The target is a nucleotidyltransferase domain-containing protein from Archaea.

Target sequence: MVRTINTNVSEFIKKVKKKLNPEKIILFGSRARDDYLEDSDYDFVIISAEFKGMHFHDRIVRVLRLMKKPFPLDVICLTPEEFKSSLNKITILREAVNEGITI

Starting nanobody, numbered sequentially rather than by an antibody scheme: QVQLVESGGGLVQAGGSLRLSCAASGFTFSLSNMGWYRQAPGKEREFVAAISFFNDRTYYADSVKGRFTISRDNAKNTVYLQMNSLKPEDTAVYYCAVIVTMRSLSDDLYAYWGQGTQVTVSS

Predicted structure:
């Protein structure tokens, strides 16, 4: 499998790191398992204190606006406190931790 | 300020058709995954259909596949549900929702809900 860094996605990750100073970014789903189709979603959990005081959807929009060129992106945006308190309660977060790649 | 306003519900005979609309405001509609859910009296809310912000990919519950079509109009900030070949079992309050993740459509991570519109299908 090509470890080809999609330039659009790699630039998105750089912007997330710069703008949101995340404690952690986790890639999960088919892109992390390397069993994806060409148009499969990139699934991320983004953990950042910058989300404090924001409604969940506003966090998602803030992150999606960092895409220079649209791509199939699905993000879960949490504060560090929310991540710790929800980890054992929400199945999708356990999938991300157990099978994901920390970026 | 987020508002989701459903309309288009009503009473219809079995075999008939209805088109639901959900007018959205107060958020960036074109970057949002949107969905329809329904709740019949005495039952739990269930997923009906979803549409992704990316390339308008669509997803359907098995019970409605082939009969219902979800679509969106980003210029009008509106999501639609075309319901054909309606059955009495489709009787429910239908809710428009903003979906947090397409990976878990029955998850409890919804961002916003509408107030719902009643659909009643008589035999």
């Amino acid at each position: 499998m090509v470890r080809t860094i999609n330039t659009n996605v790699s630039e998105f990750i750089k912007k997330v790191k710069k703008k949101l100073n995340p404690e952690k970014i986790i890639l999960f789903g088919s892109r992390a398992r390397d069993d994806y189709l060409e148009d499969s979603d990139y699934d991320f959990v983004i953990i950042s204190a910058e989300f404090k005081g924001m409604h969940f959807h506003d966090r998602i929009v803030r992150v999606l606006r960092l895409m220079k060129k649209p791509f199939p992106l699905d993000v879960i945006c949490l504060t560090p406190e929310e991540f710790k308190s929800s980890l054992n309660k929400i199945t999708i977060l356990r999938e991300a931790v157990n099978e994901g790649i920390t970026i | 300020q987020v508002q989701l306003v459903e309309s288009g519900g009503g009473l219809v005979q079995a075999g008939g058709s209805l088109r639901l609309s959900c007018a959205a405001s107060g958020f960036t509609f074109s970057l949002s995954n949107m969905g329809w859910y329904r709740q019949a009296p005495g039952k739990e809310r269930e997923f009906v259909a979803a549409i992704s912000f990316f390339n308008d990919r669509t997803y359907y519950a098995d019970s409605v596949k082939g009969r219902f079509t979800i679509s969106r109009d980003n210029a009008k900030n509106t999501v639609y549900l075309q319901m054909n070949s309606l059955k009495p079992e489709d009787t429910a309050v239908y809710y428009c929702a903003v979906i947090v993740t397409m990976r878990s459509l029955s998850d409890d991570l919804y961002a916003y809900w509408g107030q719902g519109t009643q659909v009643t299908v008589s035999s």

All structures and binding effects described here are computed predictions, not measurements.

What happens when the binder's CDR3 takes the substitution T101V? The variant scores about level with the starting design, which remains the current lead. Thr101 hydrogen-bonds to the target's Asp74, whereas valine, similar in shape but without a hydroxyl, rests against the target's Ile76. The nonpolar contact may make up for the lost bond.

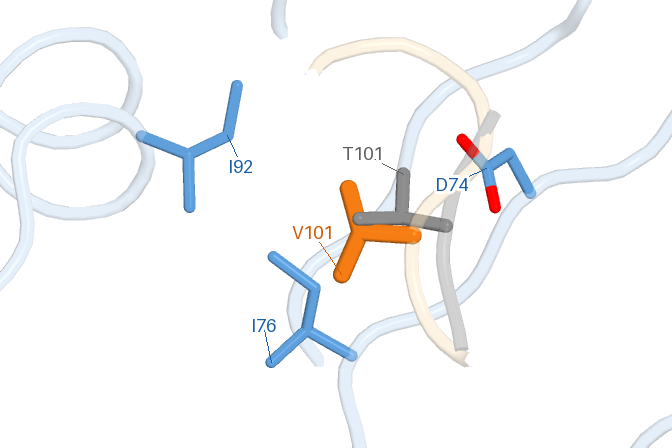
T101V beside target Asp74, Ile76 and Ile92, with the old side chain gray, the new one orange and the target's residues blue. Here and below, any dashes link polar atoms that lie close in one sampled model; the description keeps to bonds found in a majority of the models.

How does F54E, in CDR2, fare? It is predicted to bind worse than the current lead. The binder's Phe54 lies against a target loop made of Pro70, Phe71 and Pro72. The glutamate variant cannot be placed reliably, so its contacts are unknown, but these nonpolar rings probably offer a charged group little in return for shedding water.

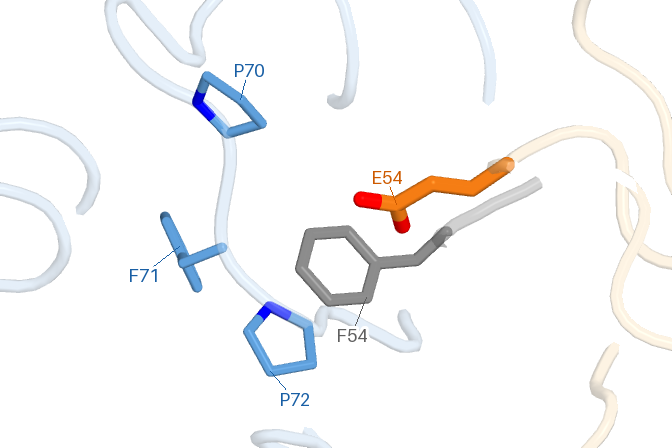
F54E with target Pro70, Phe71 and Pro72.

What about L31V in CDR1 together with V100K in CDR3? The predicted effect is negative. In the current lead, Leu31 touches the target's Leu64, while Val100 only grazes Ile60, Asp74 and Val75. The variant has no dependable pose. Valine may fall short of Leu64, or lysine may bring charge into largely nonpolar surroundings, but the two effects cannot be separated.

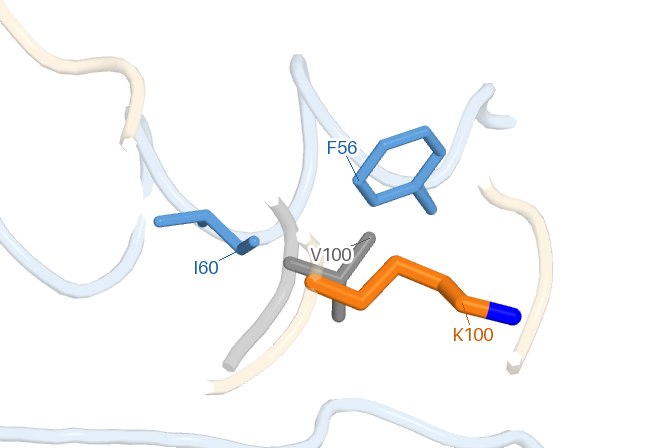
V100K with target Phe56 and Ile60.

Does F53L, in CDR2, make a difference? It scores about the same as the current lead and is not kept. Phe53 sits against the target's Leu64 and Met67, and leucine retains only Leu64. Meanwhile the binder's Phe54 leaves Pro70 and picks up Leu64, Met67 and Leu73, so this neighbor seems to cover for the smaller side chain.

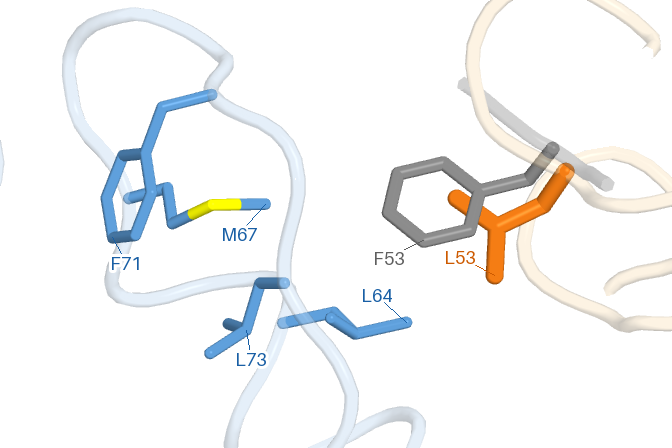
F53L with target Leu64, Met67, Phe71 and Leu73.

What does V98A do in CDR3? The predicted effect is neutral, and the current lead stands. Val98 leans on the target's His57, which alanine hardly reaches. The binder's Phe27, Ser32 and Tyr112 also meet that histidine in the starting design, which may be why the valine is dispensable.

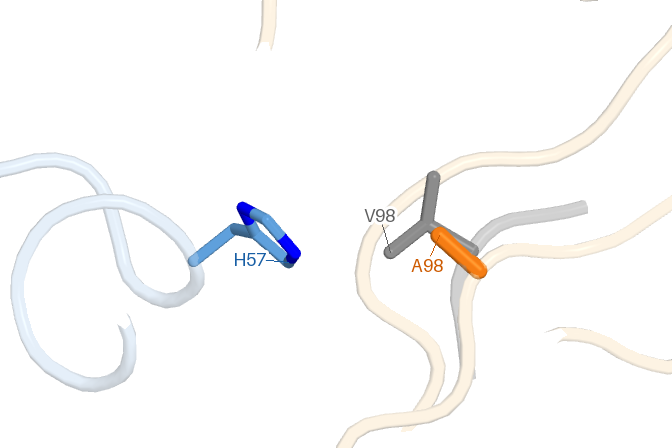
V98A with target His57.

And F53G, back in CDR2? This variant scores far below the current lead and yields no trustworthy pose. Glycine removes the side chain that covered the target's Leu64 and Met67, and it makes the loop more flexible. Since leucine is tolerated, the position appears to need hydrophobic bulk, though not necessarily a ring.

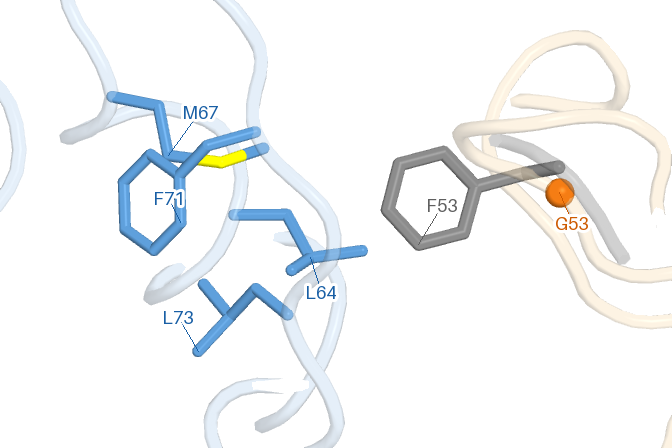
F53G, laid onto the earlier design's pose, with target Leu64, Met67, Phe71 and Leu73.

How does position 54 respond to F54K? The variant is predicted to bind far worse than the current lead, and its placement is uncertain. Lysine gives up the ring that lay on the target's Pro70, Phe71 and Pro72. With both charges scoring lower here, the likely preference is for an uncharged surface that stacks against that loop.

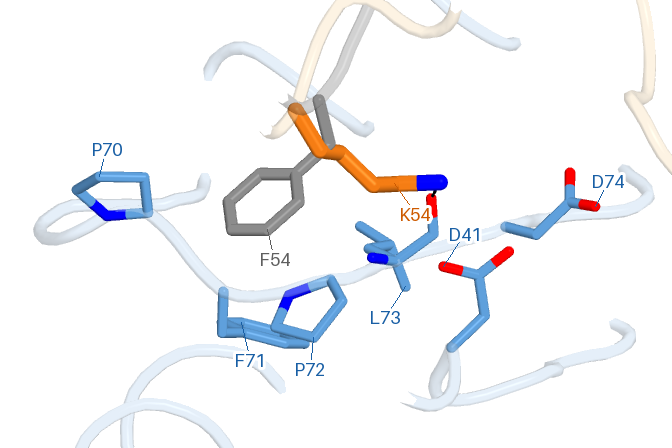
F54K with target Asp41, Pro70, Phe71, Pro72, Leu73 and Asp74.

What comes of R57H, also in CDR2? It scores below the current lead. The binder's Arg57 forms a salt bridge with the target's Asp41 and a hydrogen bond to the backbone of Asp39. Histidine is shorter and mostly neutral, so it may suit this acidic loop less well, but without a reliable pose the cause stays open.

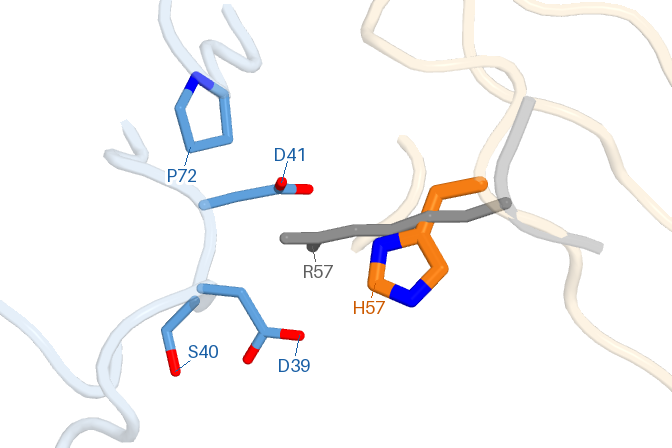
R57H with target Asp39, Ser40, Asp41 and Pro72.

What is the effect of R103G in CDR3? The predicted effect is strongly negative, and no convincing pose emerges. The binder's Arg103 makes salt bridges with the target's Asp43 and Glu95 and lies along Ile92, despite the like charge of the target's Arg33 nearby. Glycine offers neither charge nor packing, and it may loosen the loop as well. Arginine therefore looks like an anchor.

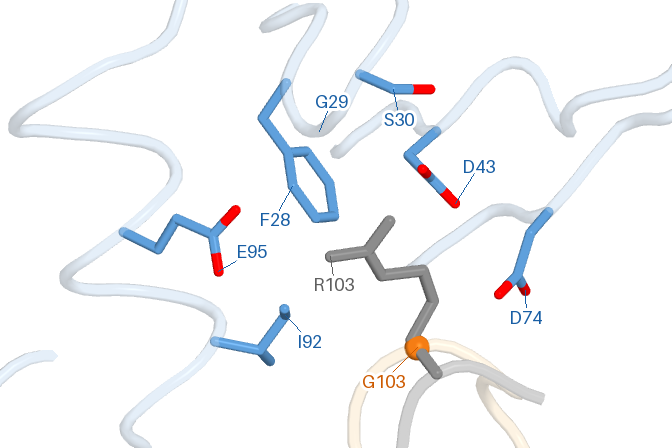
R103G with target Phe28, Gly29, Ser30, Asp43, Asp74, Ile92 and Glu95.

How do F54L in CDR2 and M102E in CDR3 do as a pair? They score far below the current lead, with no pose firm enough to interpret. Leucine lacks the flat ring that Phe54 sets on the target's Pro70 to Pro72. The binder's Met102 hydrogen-bonds through its backbone to the target's Asp74, and glutamate could still do so, but might be repelled by that acid. Either substitution, or both, could be responsible.

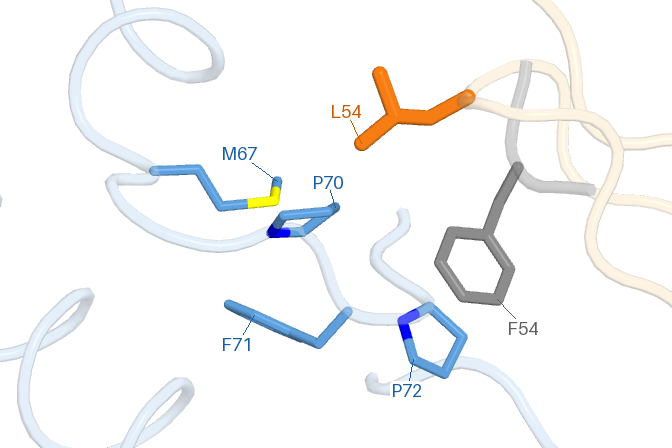
F54L with target Met67, Pro70, Phe71 and Pro72.

What if F54Y is combined with T101F? The variant is predicted to bind about as well as the current lead and is not carried forward. Tyr54 preserves the contacts with the target's Pro70, Phe71 and Pro72, consistent with a preference for an aromatic ring. Phe101 trades the hydrogen bond to Asp74 for packing against the target's Phe28, Asp43, Asp74, Val75, Ile76 and Ile92. A broader contact need not score higher, perhaps because covering acidic groups with a nonpolar ring has a cost, though neither substitution is tested alone.

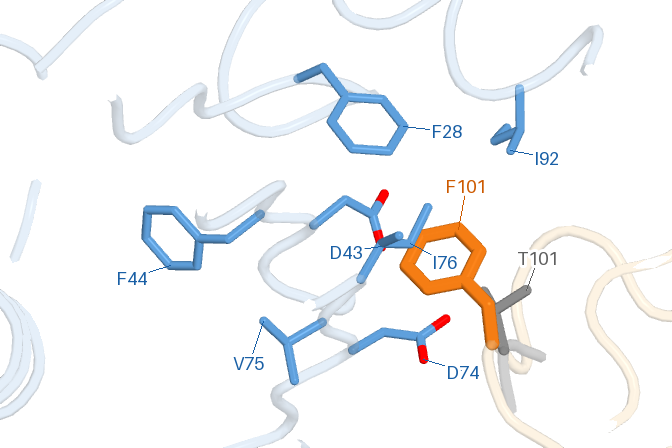
T101F with target Phe28, Asp43, Phe44, Asp74, Val75, Ile76 and Ile92.

Where do L109F and Y110L, neighbors in CDR3, leave the design? It scores far above the starting design and becomes the current lead, carrying both substitutions forward. Leu109 touches the target's Ile90, and the larger phenylalanine reaches Ile92 as well. Position 110 makes no lasting target contact as either tyrosine or leucine. Fuller coverage of the isoleucines is a plausible explanation, but Leu110 could help by shaping the loop, so the credit belongs to the pair.

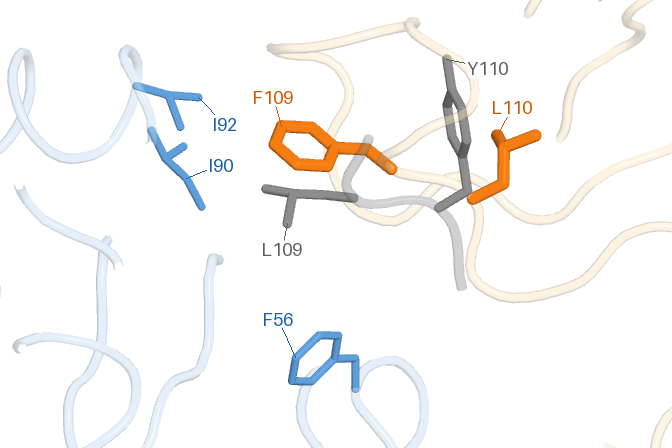
L109F and Y110L with target Phe56, Ile90 and Ile92.

On this background, what does F53W do in CDR2? It is predicted to bind better and becomes the current lead. Tryptophan keeps the packing on the target's Leu64 and Met67 and adds a hydrogen bond to the backbone of Leu73, which its ring NH can donate and phenylalanine cannot. The binder's Phe109 also gains contact with the target's Ile76. Together with leucine and glycine, this suggests that bulk sustains the site and a well-placed donor improves it.

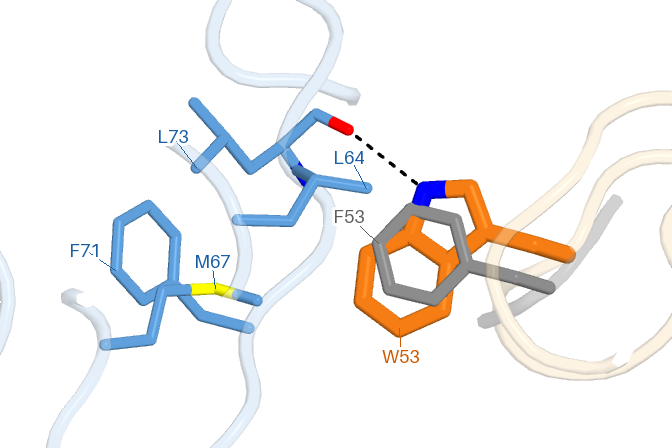
F53W with target Leu64, Met67, Phe71 and Leu73.

How does CDR1 take T28P? The predicted effect is positive, and Pro28 joins the current lead. Thr28 touches the target's Val61 and hydrogen-bonds to Arg65, while proline keeps only Val61. The binder's Leu31 also loses the target's Leu64, and Phe109 loses Ile76. These contacts do not explain the gain. One possibility is that proline stiffens CDR1 in a shape that suits the target.

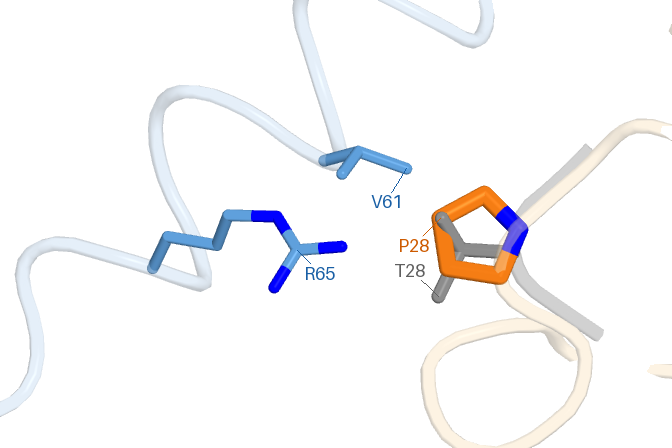
T28P with target Val61 and Arg65.

What follows from V100L in CDR3? The variant scores above the current lead and replaces it. By this stage Val100 rests on the target's Phe56, and the longer leucine extends to His57 and Ile60 on the same helix. It probably fills a largely nonpolar space more completely. The earlier lysine variant fits that reading, although it also carried L31V.

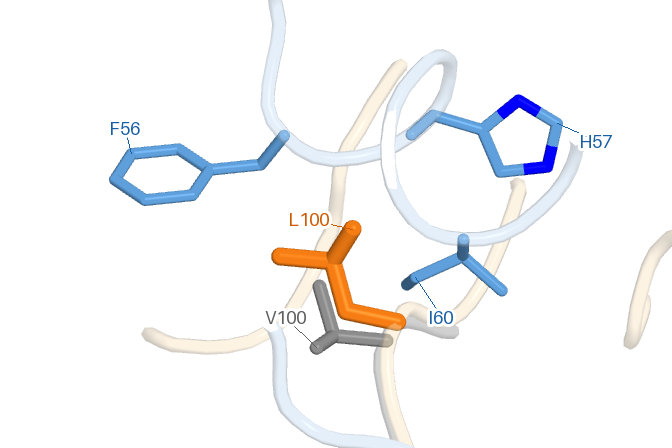
V100L with target Phe56, His57 and Ile60.

And what of R57N in CDR2? It scores about even with the current lead, so arginine stays. In this lead, the binder's Arg57 rests against the target's Asp39, forming a salt bridge to it and a hydrogen bond to its backbone. Asparagine holds no stable target contact, and the binder's Trp53 loses its contact with the target's Pro70. The salt bridge thus seems dispensable here. The earlier drop with histidine may reflect that particular side chain or the different background, and the contacts do not settle which.

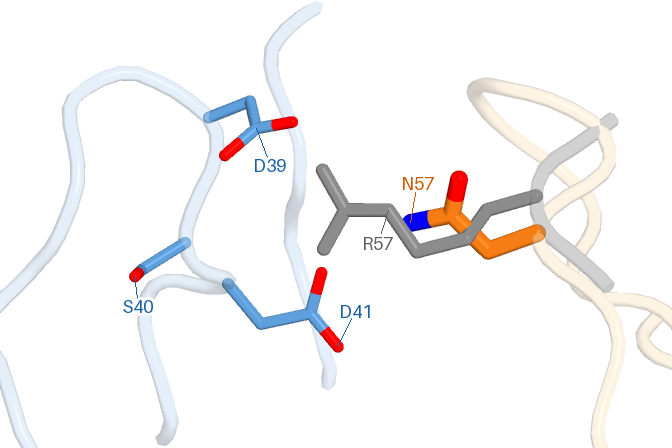
R57N with target Asp39, Ser40 and Asp41.

The best design overall carries T28P, F53W, V100L, L109F and Y110L. It has a confidently modelled interface and is predicted to bind far better than the starting nanobody.

Final sequence: QVQLVESGGGLVQAGGSLRLSCAASGFPFSLSNMGWYRQAPGKEREFVAAISWFNDRTYYADSVKGRFTISRDNAKNTVYLQMNSLKPEDTAVYYCAVILTMRSLSDDFLAYWGQGTQVTVSS

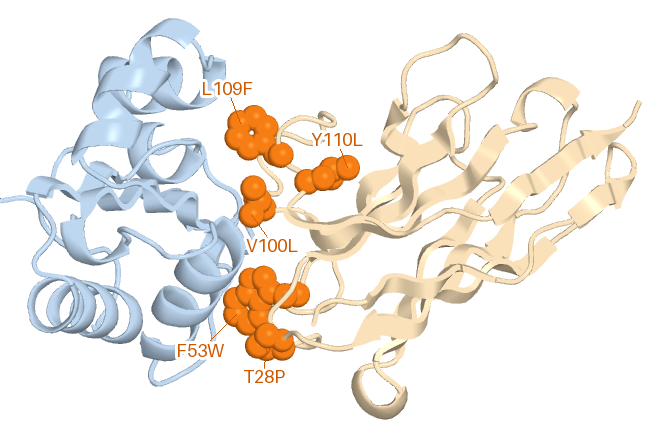
The whole final complex, with the target pale blue, the binder pale orange and the side chains that differ from the start shown as orange spheres.

The predictions favor a binder that covers this target's nonpolar patches with large side chains. In CDR2, position 53 does best with tryptophan, lying on the target's Leu64, Met67 and Pro70 and bonding to the backbone of Leu73. Position 54 favors an aromatic ring against Pro70, Phe71 and Pro72. In CDR3, leucine at 100 suits the target's Phe56, His57 and Ile60, and phenylalanine at 109, tested only together with Leu110, covers Ile90 and Ile92. In CDR1, proline is favored at 28, beside the target's Val61.

Among polar contacts, the predictions favor keeping the binder's Arg103 paired with the target's Asp43 and Glu95, while the backbone bond from Met102 to Asp74 is present in both the starting and final designs. Positions 98 and 101 look more forgiving, and 57 accepts asparagine in the final design, though histidine scores lower in the starting one. The predictions argue against glycine at 53 or 103 and either charge at 54, and, less certainly because each came with another substitution, against lysine at 100 and glutamate at 102.